# Mutating a minibinder against a bacterial hemoglobin

The starting design is an 86-residue helical minibinder, and its prediction gives no reliable picture of how it sits on the target, a hemoglobin from Pseudomonadota. Every structure and effect here is computed, and none has been confirmed by experiment.

Target sequence: MKSITLFDAVGGESKFIELCEHFYNKVLADPLLAQLFDRPEEDHAGRLAAWFTEVFGGPARHTETRGGFSTMVRSHYGLKITAPQREAWLEYMKQSTTELNWSQQTSDALIGYLNQHSKFSVRDSHAYPKDQPTGKTS

Starting binder: SKLSYIEVMKAVFYVGAYMYGVPGFNGKLNEEAARIFVRELVKRNPELSLENLDTAAEIIAEIFDKSEEFLEFLKRLAREIKRELQ

Predicted structure:
């Protein structure tokens, strides 16, 4: 087989949901990261699981139910994410895969992807104002 | 433009996901992997214009330190696949 998607390798959407719920329990308990999530009642875990499902070879769940790529990209605007926040975020995700007994291969694949692609989110969070610039000058 | 940036980032995230989602991840994009990822990207995202795909290839090449030759390969490949799937 030339390639197997991460979605298939981890066991499908239910595994991403389980991972993201576990992950967000850690994130929202840490004040360093919790400050990035103003609305604790939002279904953050479901949104992230839909994203992972979509980009890693599953159905287009995020596009269908969560607003798609434009929503994901714009949600990081203005957050001014710091390097320690990115590092903590990645560490909690790695811990979550370990605690849920993911294979080394699937954990390394997920973390490798997030290590590279979180850099774009960080850059965007400093490059663009939150949501919407309303005027030409400030 | 910020709006075209969002469409480009869609392409970048798909390429990354297929690269890192394969068993035995090594961090390198090669011609075989590129053919698989670009075909799936175009198939699943027919709304991406050639301009979107060209800009995504430029960002991918810059970030992953790929040669100008590989950048031109990605651009040519996108045109081939768009034509095939019309």
């Amino acid at each position: 087989m030339k390639s197997i998607t991460l979605f298939d390798a981890v066991g499908g959407e239910s595994k991403f949901i389980e991972l993201c719920e576990h992950f967000y329990n850690k994130v929202l308990a840490d004040p360093l990261l919790a400050q990035l999530f103003d609305r604790p009642e939002e279904d953050h875990a479901g949104r992230l699981a839909a994203w992972f499902t979509e980009v890693f070879g599953g159905p287009a769940r995020h596009t269908e139910t969560r607003g798609g790529f434009s929503t994901m990209v714009r949600s990081h605007y203005g957050l001014k994410i710091t390097a320690p926040q990115r590092e903590a975020w990645l560490e909690y995700m790695k811990q979550s895969t370990t605690e849920l007994n993911w294979s080394q291969q699937t954990s390394d694949a997920l973390i490798g992807y997030l290590n590279q692609h979180s850099k774009f989110s960080v850059r965007d969070s400093h490059a663009y104002p939150k949501d919407q610039p309303t005027g030409k000058t400030s | 433009s910020k709006l075209s940036y969002i469409e480009v980032m869609k392409a970048v995230f798909y390429v990354g996901a297929y690269m890192y989602g394969v068993p035995g991840f090594n961090g390198k994009l090669n011609e075989e992997a590129a053919r698989i990822f670009v075909r799936e990207l175009v198939k699943r995202n027919p709304e991406l214009s050639l301009e979107n795909l060209d800009t995504a290839a430029e960002i991918i090449a810059e970030i992953f330190d790929k040669s100008e030759e590989f950048l031109e390969f990605l651009k040519r490949l996108a045109r081939e696949i768009k034509r095939e799937l019309q």

Each design is built on the best design so far and compared with it. Mutations are always in the binder, and they carry forward only where I say so.

## Design 1: Y5F

Y5F removes a hydroxyl from helix 1, where Y5 has no dependable contacts. The binder is now predicted to bind less readily. It still lacks a reliable placement, so contacts can't explain the drop.

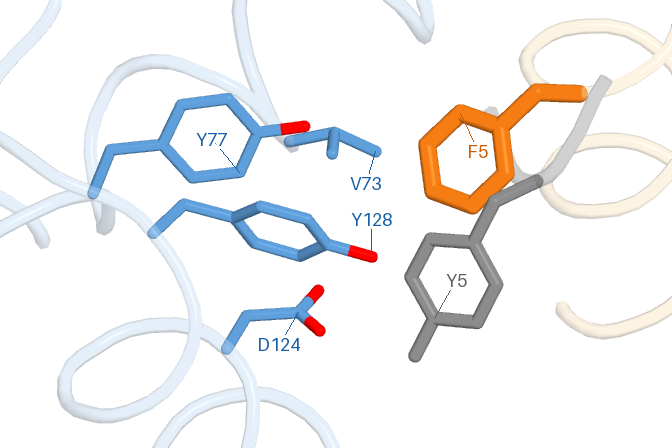
Y5F near target V73, Y77, D124 and Y128, with the old side chain gray, the new one orange and target residues blue. Only one of the repeated predictions is pictured each time, with dashes for its possible hydrogen bonds; a bond that most other predictions lack is treated as absent in the text.

## Design 2: Y5V+V22I

These mutations shrink Y5 and enlarge loop residue V22, neither of which has a known partner. In a word, the prediction is worse. The placement stays uncertain and offers no explanation.

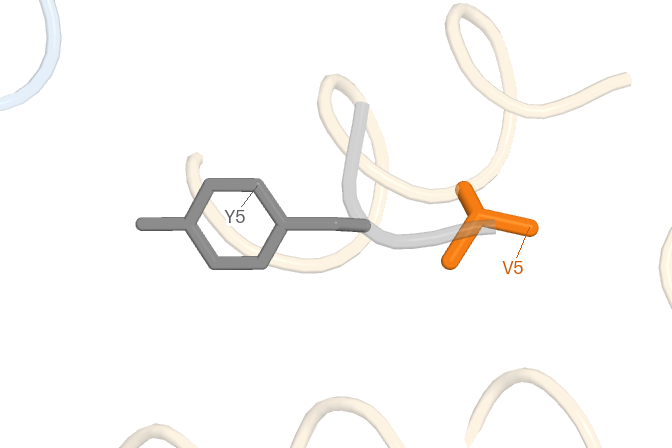
Y5V, with the old binder laid onto the new pose and no target residue close enough to draw.

## Design 3: K2V+M9F

K2 near the binder's N-terminus and M9 in helix 1 also have no established contacts. In silico, K2V+M9F should lower affinity. The added hydrophobicity yields no settled interface.

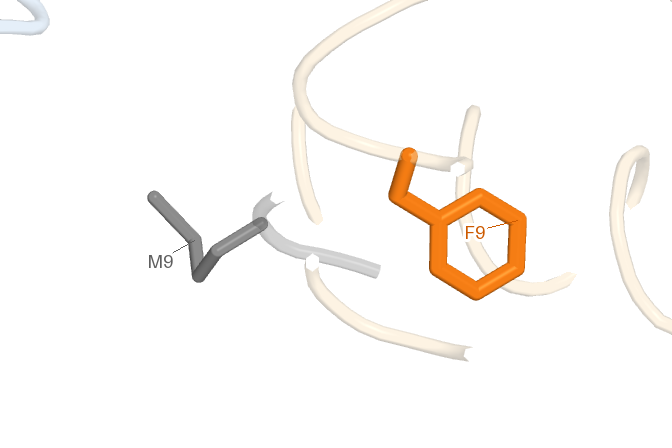
M9F, with the old binder laid onto the new pose and no target residue near enough to show.

## Design 4: P23F

P23 sits in the loop after helix 1, with no trustworthy contacts. With P23F, the binder is predicted to bind far more readily, and this becomes the best design so far.

A defined pose appears. F23 lies against target I4, T5, L6, A9, Q105 and A109, and forms a backbone-to-backbone hydrogen bond with target I4. The ring probably anchors the loop on this partly hydrophobic patch, and replacing proline also frees a backbone NH.

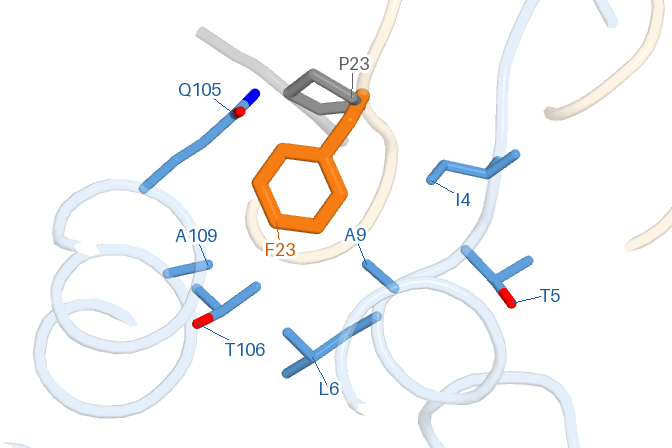
P23F with target I4, T5, L6, A9, Q105, T106 and A109.

## Design 5: A17W+F23M

A17 in helix 1 touches target V55, F56 and Y113, while F23 holds the patch around target I4. My one-word summary of the prediction is worse.

W17 keeps target V55 and F56 but loses Y113, and M23 finds no lasting partner. The pose shifts, bringing helix 3 against target F120 and R123 while helix 1 loses contacts. Crowding at 17 or loss of the ring at 23 could be responsible.

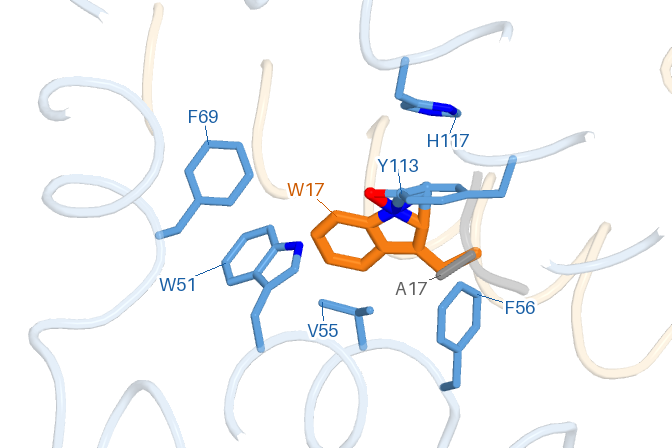
A17W with target W51, V55, F56, F69, Y113 and H117.

## Design 6: Y20L

Y20, late in helix 1, rests against target G112, Y113 and Q116. By the model, Y20L should weaken binding.

L20 reaches only target Y113, and binder G21 loses its backbone hydrogen bond to target L6. A flat ring probably covers the surface over target G112 better than a shorter, branched chain.

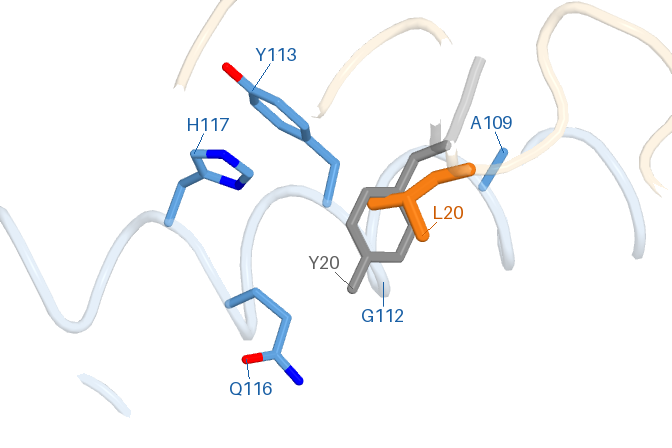
Y20L with target A109, G112, Y113, Q116 and H117.

## Design 7: A17V+R44F

A17 faces target V55, F56 and Y113, and R44 in helix 2 touches target A60. The mutated binder is expected to bind far less readily.

The model can no longer place it with confidence. Valine may crowd the interface, but this pair can't separate that from the change at 44.

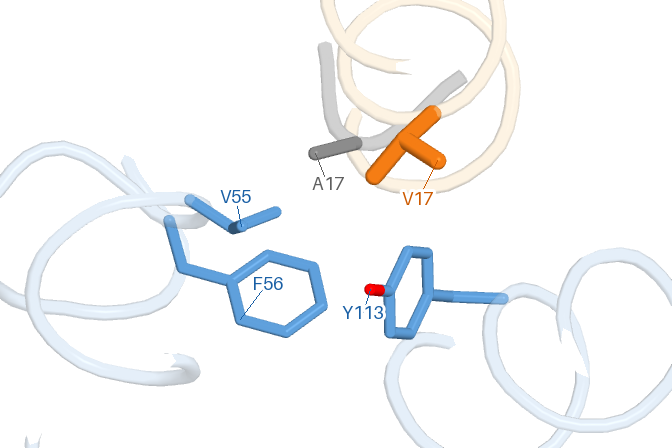
A17V with target V55, F56 and Y113.

## Design 8: Y14R+A17G

Y14 in helix 1 lies against target W51, E54 and V55 and hydrogen-bonds to E54. Binder A17 sits a turn further along, by target V55, F56 and Y113. The computed verdict is much worse.

The defined pose disappears. Arginine could pair with target E54 but gives up the aromatic ring, while glycine removes a methyl and tends to loosen helices. Either change could matter.

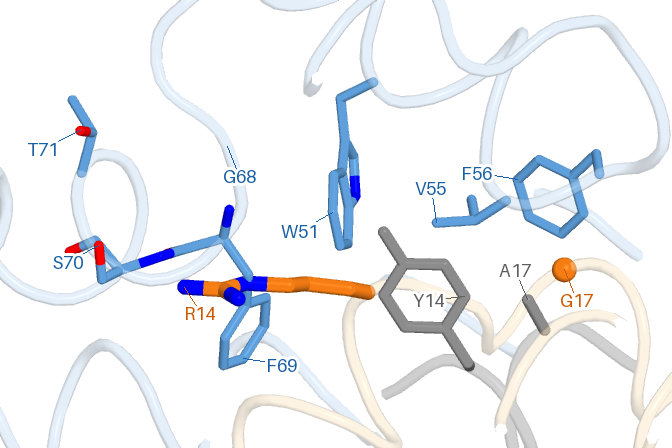
Y14R+A17G laid onto the earlier pose, with target W51, V55, F56, G68, F69, S70 and T71.

## Design 9: I6E+M9R

In helix 1, I6 touches target F69, S70 and V73, and M9 touches target F69 and F120. In silico, I6E+M9R should raise affinity substantially, so both mutations enter the best design so far.

E6 stays against target F69 and S70 and hydrogen-bonds to S70. R9 lies along target F69, V73 and F120 and forms a salt bridge with D124, despite the like charge of nearby R123. Arginine plausibly suits this spot because its stem covers hydrophobic surface while its tip reaches the acid.

The pose also shifts, bringing binder I59 and E62 onto target F120 and costing binder Y5 its hydrogen bond to target D124. This design alone can't divide the credit.

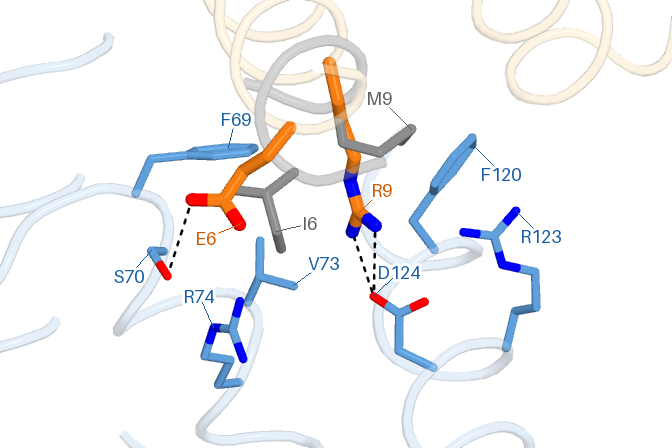
I6E+M9R with target F69, S70, V73, R74, F120, R123 and D124.

## Design 10: Y20D+D65S

Y20 now covers target A109, G112 and Y113 and hydrogen-bonds to the G112 backbone. Loop residue D65 forms a salt bridge with target K119. With Y20D+D65S, predicted binding falls sharply.

No reliable pose remains. Losing the ring would fit design 6, but the salt bridge's charge goes too, so the cause is unresolved.

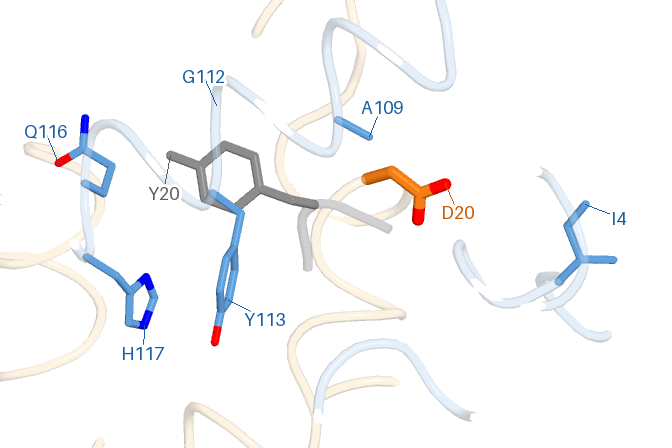
Y20D with target I4, A109, G112, Y113, Q116 and H117.

## Design 11: A17V

This time A17, still against target V55, F56 and Y113, changes alone. I'd sum up the prediction as far worse.

V17 keeps the same partners, but its neighbors move. Binder F13 gains contact with target W51 and Y113 while losing F120 and its backbone hydrogen bond to Y113, and binder R9 leaves target F69. The extra bulk probably keeps helix 1 from seating closely, which would also fit A17W.

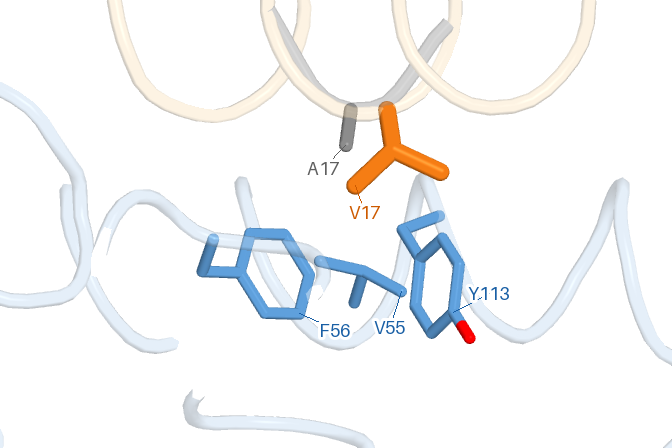
A17V beside target V55, F56 and Y113.

## Design 12: R9Y

R9 spans target F69, V73 and F120 and pairs with D124. Computationally, R9Y should cut affinity steeply.

Y9 keeps target F69 and F120 but loses V73 and the salt bridge, and binder I59 comes off target F120. Hydrophobic contact alone seems insufficient here, pointing to arginine's charge and reach.

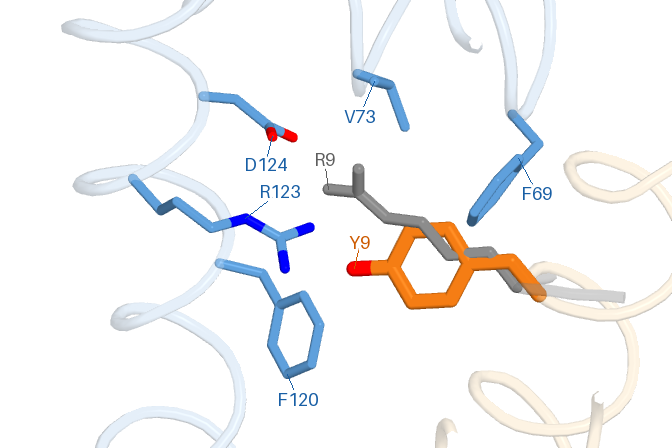
R9Y with target F69, V73, F120, R123 and D124.

## Design 13: E6S

E6 touches target F69 and S70, with a hydrogen bond to S70. After E6S, the binder is predicted to bind about as before, and E6 stays.

S6 only grazes target F69, so the glutamate's contacts appear dispensable. That suggests M9R supplied most of the gain in design 9.

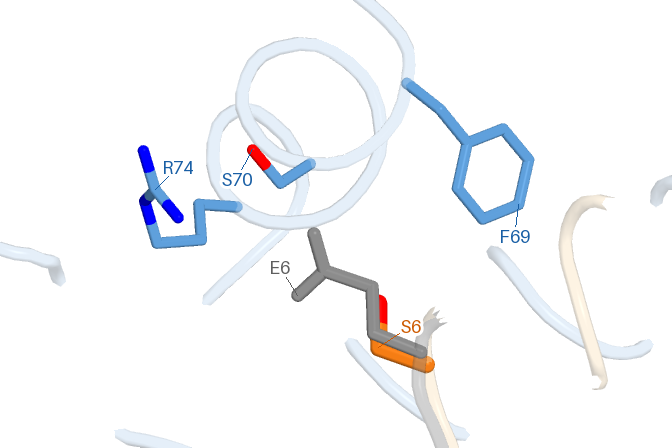
E6S with target F69, S70 and R74.

## Design 14: R9M+Y20F

R9 bridges to target D124 across F69, V73 and F120, while Y20 covers target A109, G112 and Y113 and bonds to the G112 backbone. The modelled result is much worse.

M9 retains target F69 and F120, and F20 meets target G112, Y113, Q116 and H117, but both polar links vanish. The pose shifts, restoring binder Y5's bond to target D124 while breaking the salt bridges from binder E62 and D65 to target R123 and K119. Losing R9 fits design 12, though the missing hydroxyl may contribute.

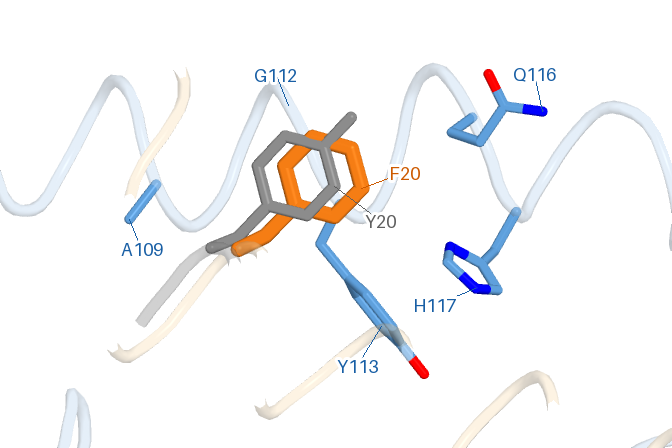
Y20F with target A109, G112, Y113, Q116 and H117.

## Design 15: F13Y

F13 in helix 1 sits among target F69, H117 and F120, with a backbone hydrogen bond to Y113. In silico, F13Y should reduce affinity.

Y13 keeps all of that and adds target M72, so the contacts don't explain the loss. One possibility is the cost of burying a hydroxyl without a partner.

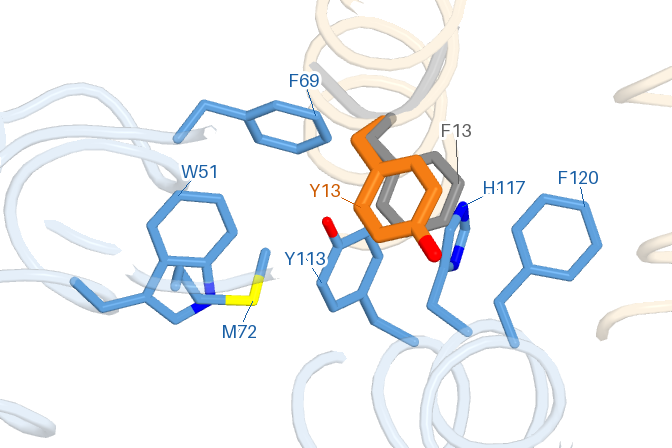
F13Y with target W51, F69, M72, Y113, H117 and F120.

## Design 16: F64V

F64 in helix 3 leans on target Q116. With F64V, the binder is expected to bind less readily.

V64 makes no lasting contact, and binder Y20 loses target A109. Valine is probably too short, and the ring may also have supported the neighboring interface.

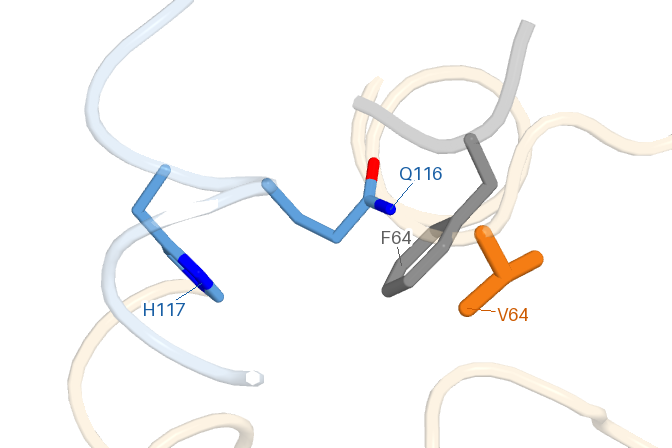
F64V with target Q116 and H117.

## Design 17: F13D+A17M

F13 lies among target F69, H117 and F120, and A17 against target V55, F56 and Y113. Put briefly, the prediction is far worse.

The binder loses its defined placement. A charge among aromatic rings and a long chain in a tight space are both plausible causes.

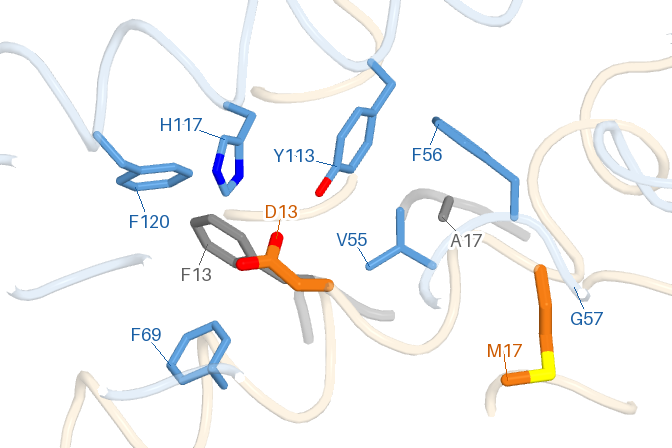
F13D+A17M with target V55, F56, G57, F69, Y113, H117 and F120.

## Design 18: F23P+N52D

Since the shift in design 9, F23 has had no persistent target contact, and N52 in helix 3 has none either. By the model, F23P+N52D should raise affinity, and the pair joins the best design so far.

The restored P23 rests against target M1, K2 and S3, while D52 makes no steady contact. Binder G27 and E62 gain backbone hydrogen bonds to target Q116 and K119, respectively. Proline may shape the loop to suit this pose, though N52D could contribute indirectly. The phenylalanine that helped establish a pose is apparently no longer needed.

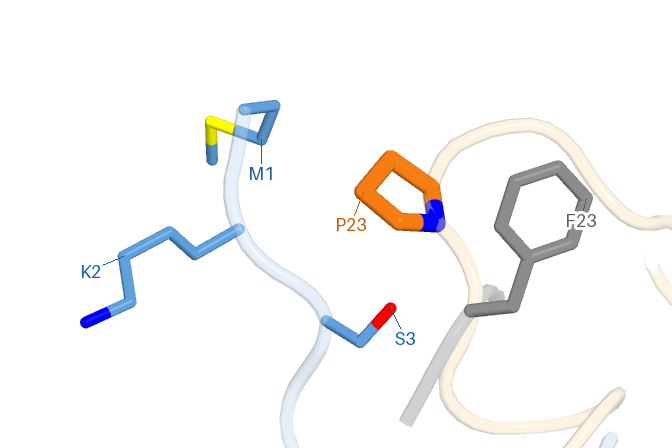
F23P with target M1, K2 and S3, the old binder laid onto the new pose.

## Design 19: R9D+I59W

R9 pairs with target D124 and touches F69, V73 and F120, while I59 in helix 3 also meets target F120. This variant is predicted to bind far less readily.

Its placement becomes unreliable. Aspartate could repel target D124 and tryptophan could crowd F120, but the effects can't be separated.

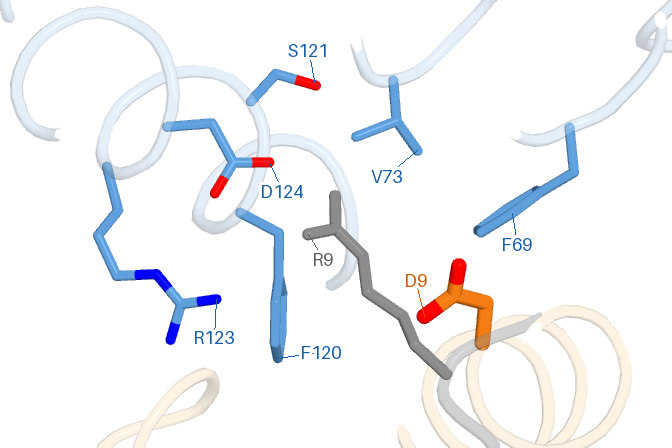
R9D laid onto the earlier pose, with target F69, V73, F120, S121, R123 and D124.

## The resulting binder

Design 18 is the best overall, differing from the start by I6E+M9R+N52D. It has a confidently modelled interface and is predicted to bind far better than the starting design.

Final binder: SKLSYEEVRKAVFYVGAYMYGVPGFNGKLNEEAARIFVRELVKRNPELSLEDLDTAAEIIAEIFDKSEEFLEFLKRLAREIKRELQ

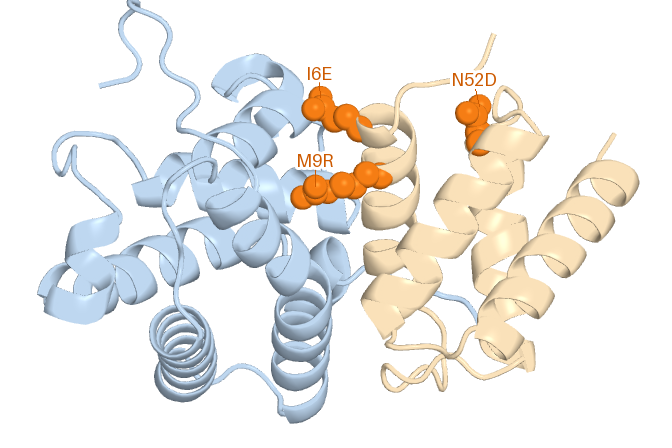
The final complex, with the target pale blue, the binder pale orange and side chains that differ from the start as orange spheres.

## What this target wants

The predictions favor a helix lying closely along the target's aromatic surface, with polar links at either end. On binder helix 1, they favor arginine at 9 to reach target D124, phenylalanine at 13 among target F69, H117 and F120, alanine at 17 against target V55, F56 and Y113, and tyrosine at 20 over target G112. Binder Y14 meets target W51 and E54, though it was never changed alone.

Helix 3 supports this, with binder I59 and I63 against target F120 and the F64 ring against target Q116. Binder E62 and nearby D65 pair with target R123 and K119, although neither salt bridge was tested in isolation. Position 6 tolerates serine, and the preference at 23 seems to depend on the pose.

The predictions argue against extra bulk at 17, losing the positive charge at 9, adding a hydroxyl at 13, and trading the rings at 20 or 64 for smaller aliphatic side chains.